A tryptophan next to the C terminus marks this site on a glycoside hydrolase family 19 catalytic domain-containing protein from Alphaproteobacteria. It borders a hydrophobic surface with acidic residues on one flank and arginines on another. All structures and binding effects described here come from computation, and none has been measured.

Target sequence: MVEGIAADFDALAPAAGITTRLRICHFLAQAAHETDRFRTLEEYGGPAYFARYDGRRDLGNTQAGDGARYHGRGIFQLTGRFNYRRFGGLIGIDLEADPDRAMQPAISLSIAFAYWRERKINVAADANDVVAVTKLINGGRNGLAQRTQLLALAKTIWV

Starting design, an 86-residue minibinder: RFRFEPDELLRRFRERPGGRTLRDRFIYFAIAIAYGEFRRERGDDEDEEEFEERVRELVEEFLGEEASEERRERITDDVIEHLRAL

In silico complex, binder last:
């Protein structure tokens, strides 16, 4: 998994403007946190757990089984039928029809970079503002201490 | 537009001292995270042999059996060097 992500990063990151040390380090800190330190591209759980997403109109999960079908996948945990449709459109892949493709390393990166660009996360990364970057990815401060530690570590490797 | 072309910036990043690629630096990052967690959980100092053995175990975990022996050895040596510098 991590080796596949690493192999495609050089080709894909420039389109999102992730081209400076600071932007790269902030991206990697968030990616490491969101993938459980590069161990998974799939939300933990099974169909019974994913049923908590059933009926979520804000996610577009209005068909039976949509919660399990469109559970979290990829570096930034793409979740919900509407998001699979929208980001599929942005990257030119029909993710709504084939949601498991969001776990392929190159596709996961493309989705993550589309999200990063859409939310203009580079602005917060340039300010070295890990709190702002975290809020843009997580919607809050979940795991902020770990994300901060991961950022510091990344800065020792990307000098 | 950035002051450097994106490809030029990535090229400079790849050519930093030590010859490490971006691909290898991702692997270093993942291993360094796992090693740091291991050390915090144990709370013990390791001797040199235990440290090197643990790094080899993590390299095997993250690269898997399909990586060549040459790649595993190179990554192991580079990670050991990097972690000692921290």

The binder's second helix lies across the site, with Phe26 and Phe29 against the hydrophobic surface. Its Arg23 and Arg71 pair with target Glu3, and its Glu37 with target Arg37. Each trial mutates the running best, initially the starting design, and is compared with it.

## Trial 1

The mutation p.His82Phe, in the binder's fourth helix, is predicted to strengthen binding. Histidine only grazes target Ile157, whereas phenylalanine packs against it. A nonpolar ring probably suits this aliphatic neighbor better than a polar imidazole does. The mutation is carried forward.

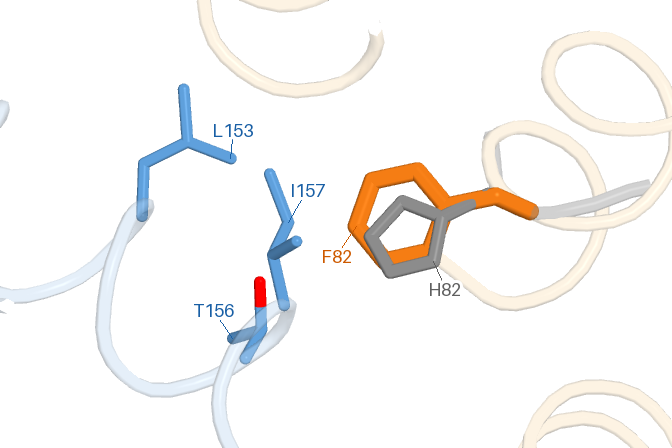
p.His82Phe near target Leu153, Thr156 and Ile157, with the old side chain in gray, the new one in orange and target residues in blue. In every panel, a dashed line is a polar contact in that particular model; the text goes by what most predictions agree on, which may be fewer bonds.

## Trial 2

With p.Ala30Lys, in the second helix, predicted affinity decreases. Alanine rests on target Phe38; lysine also reaches target Val2 and hydrogen-bonds to the Phe38 backbone. However, binder Ile27 and Phe62 lose packing, and binder Glu61 loses its salt bridge to target Arg39. A long side chain may crowd this spot, so alanine stays.

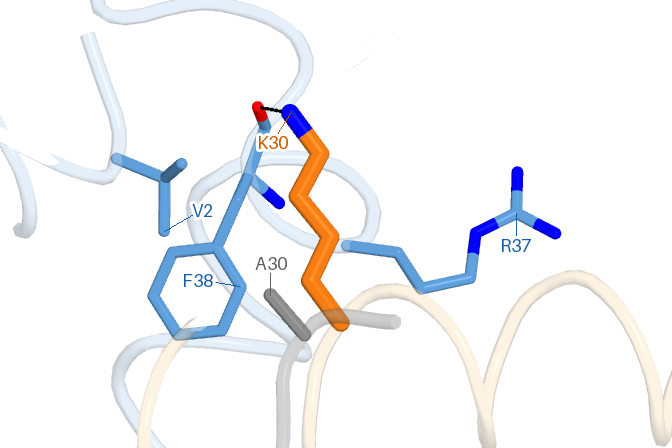
p.Ala30Lys with target Val2, Arg37 and Phe38.

## Trial 3

The second-helix mutation p.Tyr28Glu is computed to be unfavorable. Both side chains make only marginal contact with target Ile157, so the direct contacts explain little. Binder Arg25 stops packing on Ile157 and binder Ile27 on target Val2, perhaps reflecting a shift of the helix. Tyrosine is retained.

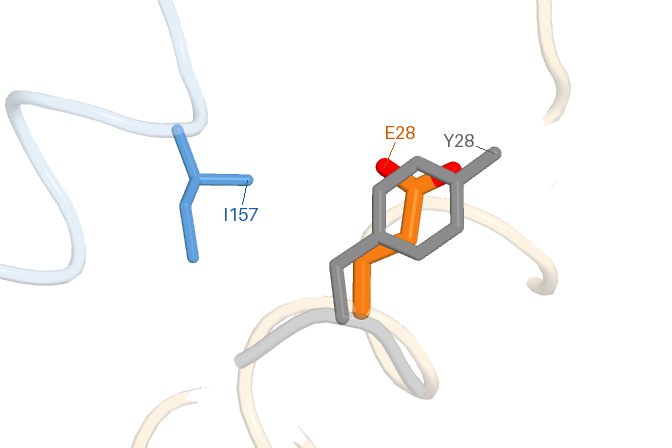
p.Tyr28Glu beside target Ile157.

## Trial 4

Together, p.Ala30Met + p.Glu37Gln are expected to reduce affinity. The complex cannot be modelled reliably, so the new contacts are unknown. Methionine adds bulk where alanine meets target Phe38, and glutamine removes the charge that pairs with target Arg37. Either second-helix change could be responsible, and neither is kept.

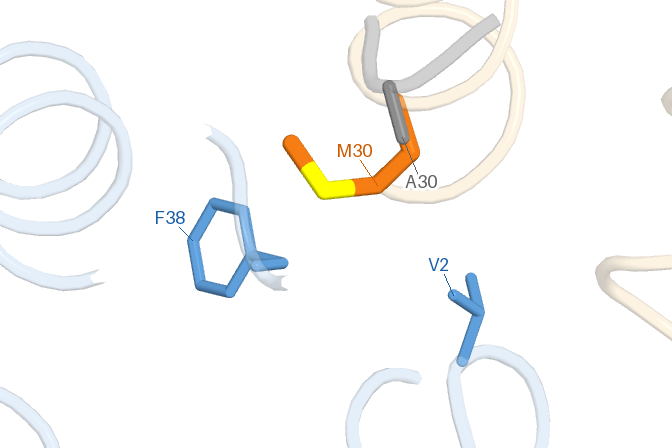
p.Ala30Met with target Val2 and Phe38.

## Trial 5

The pair p.Arg23His + p.Ile33Tyr, both in the second helix, leaves predicted affinity essentially unchanged. Histidine replaces the salt bridge to target Glu3 with a hydrogen bond and still packs on Ala6 and Ala7. Tyrosine keeps isoleucine's contacts with target Arg37 and Leu150, adds Leu153, and hydrogen-bonds to Gln149. Both may be neutral, or a gain may offset a loss. The running best stands.

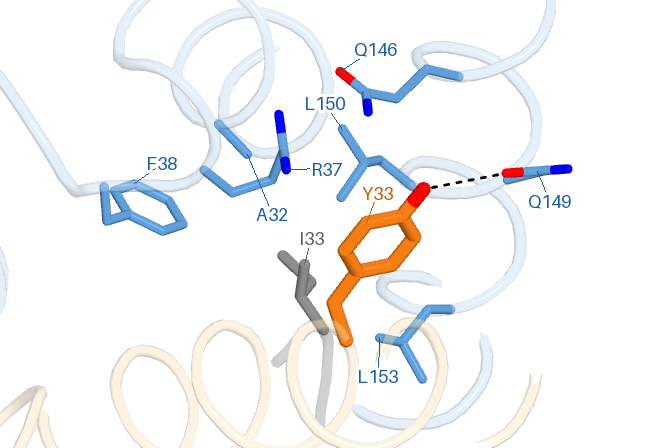
p.Ile33Tyr among target Arg37, Phe38, Gln149, Leu150 and Leu153.

## Trial 6

Combining p.Ile27Val + p.Phe62Lys is expected to enhance affinity. In the second helix, the shorter valine largely gives up isoleucine's packing on target Val2 and Ala6. In the third, lysine touches Val2 as phenylalanine did. Elsewhere, binder Ala30 reaches Val2, Leu22 reaches target Pro14, and Arg25 hydrogen-bonds to the target Ile157 backbone, although Glu61 loses its salt bridge.

Less bulk near Val2 may let the second helix seat better, but the two contributions cannot be separated. Both mutations join the running best.

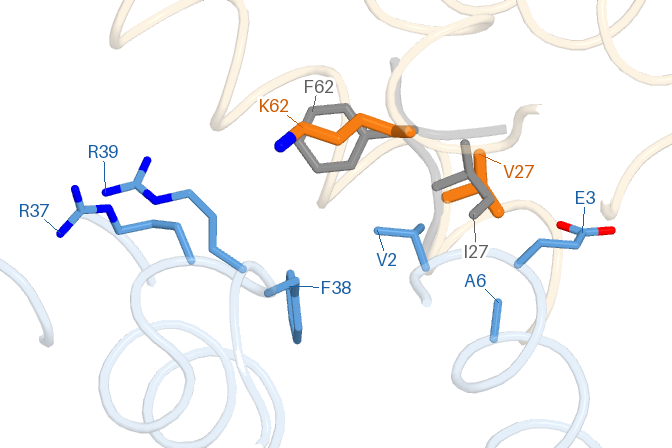
p.Ile27Val + p.Phe62Lys near target Val2, Glu3, Ala6 and Arg39.

## Trial 7

Predicted affinity decreases sharply with p.Leu63Phe, in the third helix. Leucine packs on target Glu3, and phenylalanine touches Val2 as well. Meanwhile, binder Leu22 loses target Pro14, and binder Arg25 loses its backbone hydrogen bond. The rigid ring may push the binder out of position, though these changes hardly explain so large an effect. Leucine remains.

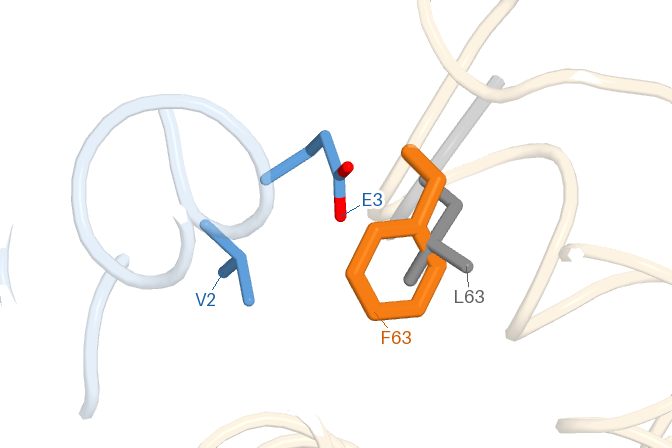
p.Leu63Phe against target Val2 and Glu3.

## Trial 8

In the fourth helix, p.Arg71Gln is predicted to weaken binding greatly. Arginine packs on target Glu3 and forms a salt bridge with it, whereas the shorter, neutral glutamine makes no stable contact with the target. Binder Leu22, Arg23 and Arg25 also lose contacts. The charge pair probably anchors this side of the interface, and arginine is kept.

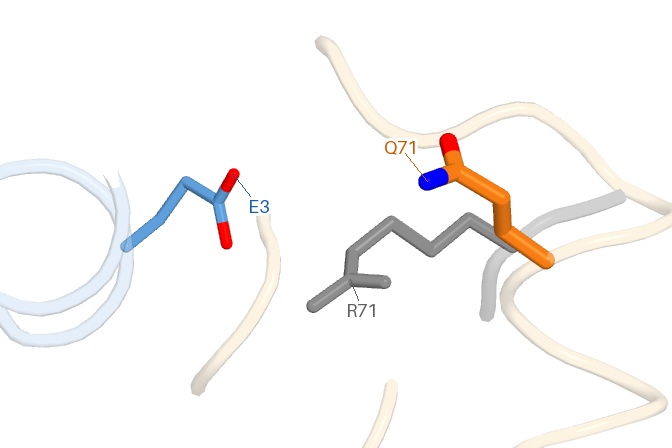
p.Arg71Gln and target Glu3.

## Trial 9

The mutation p.Leu22Asn, early in the second helix, is computed to be favorable. Leucine packs on target Phe9, Asp10, Pro14 and Trp158. Asparagine gives up most of that packing but hydrogen-bonds to Asp10 and Trp158. Its amide can both donate and accept hydrogen bonds, which plausibly suits a rim bearing a carboxylate and an indole NH.

In the first helix, binder Arg14 gains hydrogen bonds to the backbone of target Lys155 and Thr156, while approaching the like-charged target Arg21. This design becomes the running best.

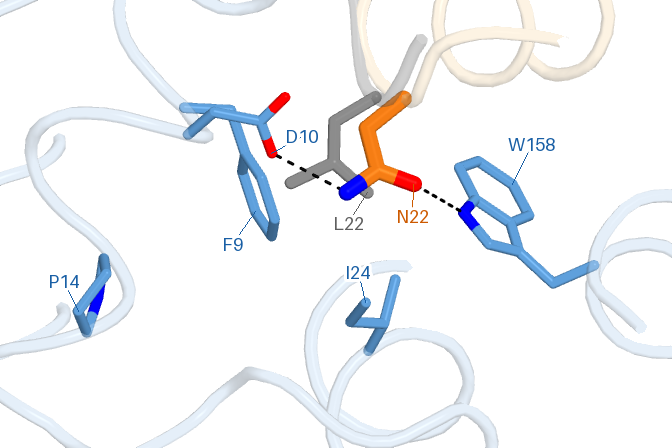
p.Leu22Asn with target Phe9, Asp10, Pro14 and Trp158.

## Trial 10

A large decrease in predicted affinity follows p.Arg23Trp. Tryptophan still packs on target Ala6 and Ala7, but its link to Glu3 is a hydrogen bond in place of arginine's salt bridge. Histidine makes the same exchange in trial 5, alongside another mutation, without a net penalty. The indole's bulk may therefore matter as well as the lost charge. Arginine stays.

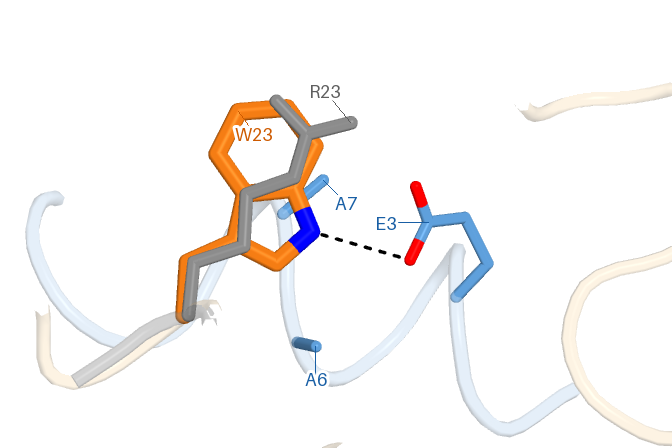
p.Arg23Trp over target Glu3, Ala6 and Ala7.

## Trial 11

The mutation p.Ile33Leu is expected to reduce affinity. Leucine keeps isoleucine's packing on target Phe38 and Leu150 but trades Arg37 for Leu153, which binder Ala32 no longer touches. The two side chains are isomers, so shape is the likely cause; the tolerated tyrosine of trial 5 preserves the Arg37 contact. Isoleucine is retained.

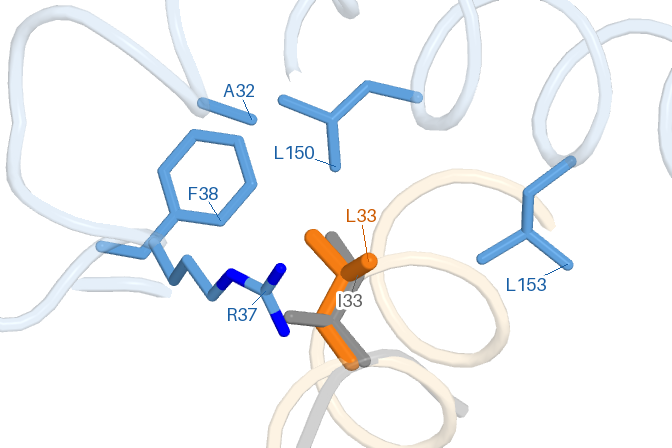
p.Ile33Leu among target Arg37, Phe38, Leu150 and Leu153.

## Trial 12

At the center of the interface, p.Phe26Trp is computed to be about neutral. Like phenylalanine, tryptophan packs on target Ile5, Ala6, Leu28 and Phe38. It loses target Val2 but reaches Phe9, Phe27 and Trp158. This hollow seems to accept either aromatic ring without rewarding the larger one, and the running best is unchanged.

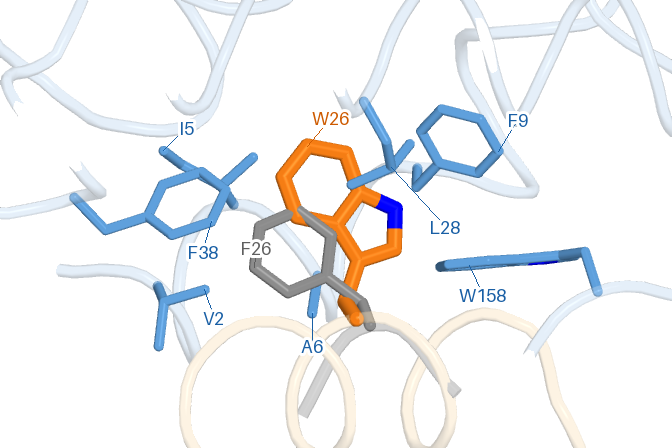
p.Phe26Trp surrounded by target Val2, Ile5, Ala6, Phe9, Leu28, Phe38 and Trp158.

## Trial 13

With p.Phe82Thr, binding is predicted to weaken. In the running best, phenylalanine covers target Leu153, Thr156 and Ile157, whereas threonine makes no lasting contact. Since phenylalanine also outperforms histidine here, this patch appears to need a large nonpolar side chain. Phenylalanine is kept.

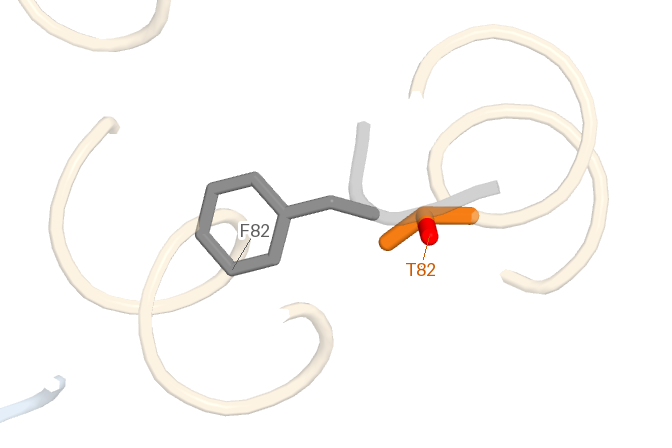
p.Phe82Thr, with the old binder laid onto the new pose and no target residue close enough to be drawn.

## Trial 14

At the binder's C terminus, p.Leu86Ile has no appreciable effect on predicted affinity. Leucine packs on target Thr156, while isoleucine merely brushes Leu153. The hydrogen bonds from binder Arg14 and Arg25 to the backbone of target Lys155 and Ile157 also disappear, suggesting that these peripheral contacts contribute little. The mutation is not adopted.

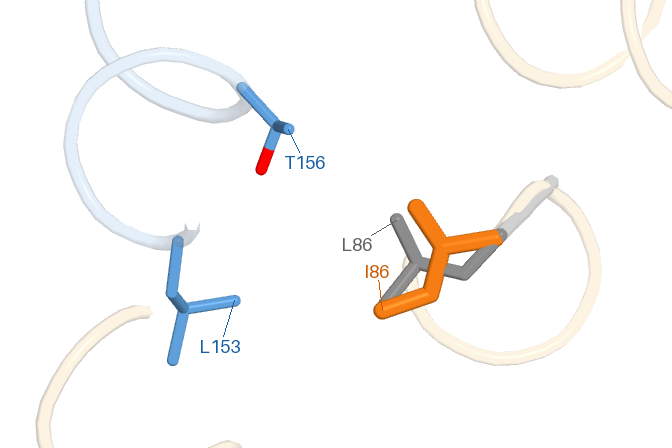
p.Leu86Ile near target Leu153 and Thr156.

## Trial 15

The combination p.Ile33Gly + p.Leu86Ile is computed to be unfavorable. Glycine gives up isoleucine's packing on target Arg37, Phe38 and Leu150, and position 86 again leaves target Thr156. Binder Asn22 loses its hydrogen bond to target Asp10, although new ones form elsewhere. Because p.Leu86Ile alone is neutral, glycine is the likely cause: it leaves a gap and tends to destabilize helices. Neither mutation is carried forward.

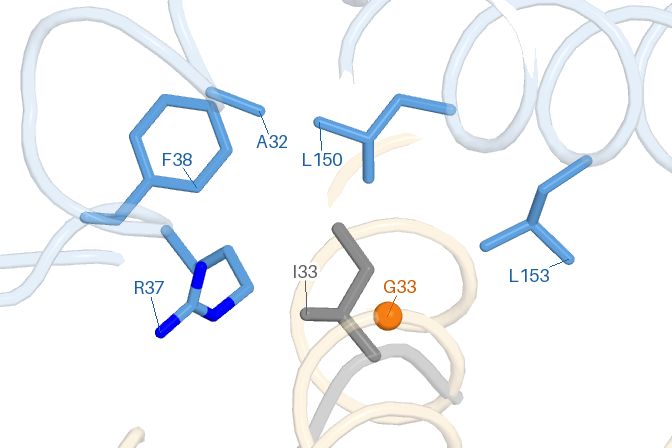
p.Ile33Gly facing target Arg37, Phe38, Leu150 and Leu153.

## Trial 16

Together, p.Glu37Arg + p.Arg71Glu are expected to reduce affinity severely. Binder Glu37 forms salt bridges with target Arg37 and Arg39, and its replacement puts a positive charge beside both. Glutamate at binder position 71 loses the bridge to target Glu3 and makes no steady contact. Both reversals plausibly hurt, but trial 8 shows that losing Arg71 can be very costly by itself, so the share of position 37 is unresolved. Both are discarded.

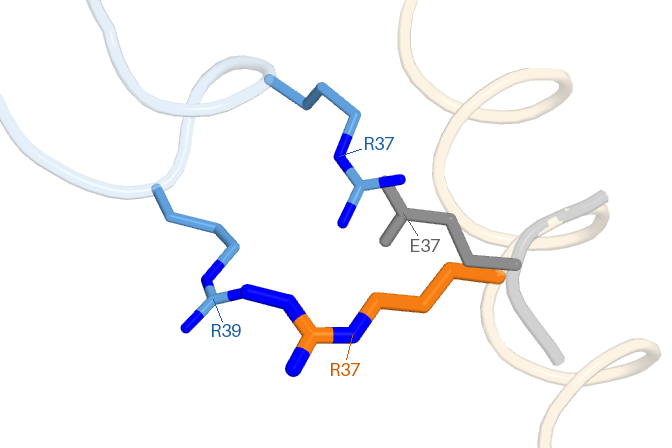
p.Glu37Arg beside target Arg37 and Arg39.

## Final design

The best design overall is that of trial 9, carrying p.Leu22Asn + p.Ile27Val + p.Phe62Lys + p.His82Phe. Its predicted affinity is much greater than that of the starting design, and its interface is modelled with confidence.

Final sequence: RFRFEPDELLRRFRERPGGRTNRDRFVYFAIAIAYGEFRRERGDDEDEEEFEERVRELVEEKLGEEASEERRERITDDVIEFLRAL

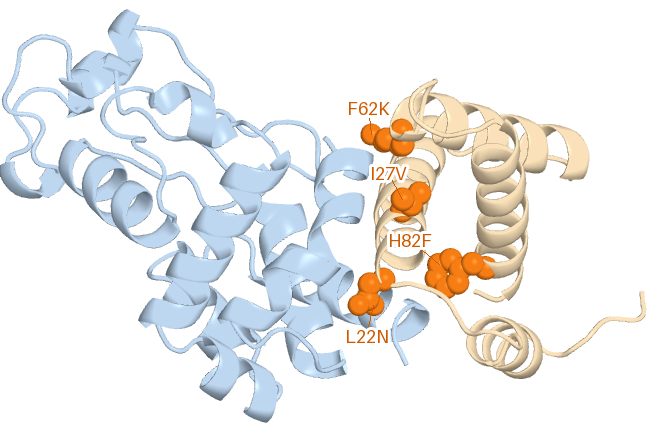
The whole final complex, with the target in pale blue, the binder in pale orange and side chains that differ from the start as orange spheres.

## What the target wants from a binder

The predictions favor a helix that presents aromatic residues to the hydrophobic center. Binder position 26 accepts phenylalanine or tryptophan. Binder Phe29 packs broadly between target Leu28, Phe38, Leu150 and Trp158, although its importance is untested. Position 33 favors isoleucine over leucine or glycine, with tyrosine a possible alternative, and position 82 favors phenylalanine against target Leu153 and Ile157.

Around this core, the predictions favor complementary polar groups: asparagine at binder position 22 for target Asp10 and Trp158, and arginines at 23 and 71 for target Glu3. Glutamate at binder position 37 matches target Arg37 and Arg39, though it is never mutated alone.

Near target Val2, the favored binder residues are Ala30, Leu63 and, as a pair, Val27 and Lys62. The predictions argue against added bulk at positions 23, 30 and 63, glutamate in place of Tyr28, and any loss of the positive charge at 71. Extra contacts alone are a poor guide, since several larger side chains touch more of the target without improving predicted affinity.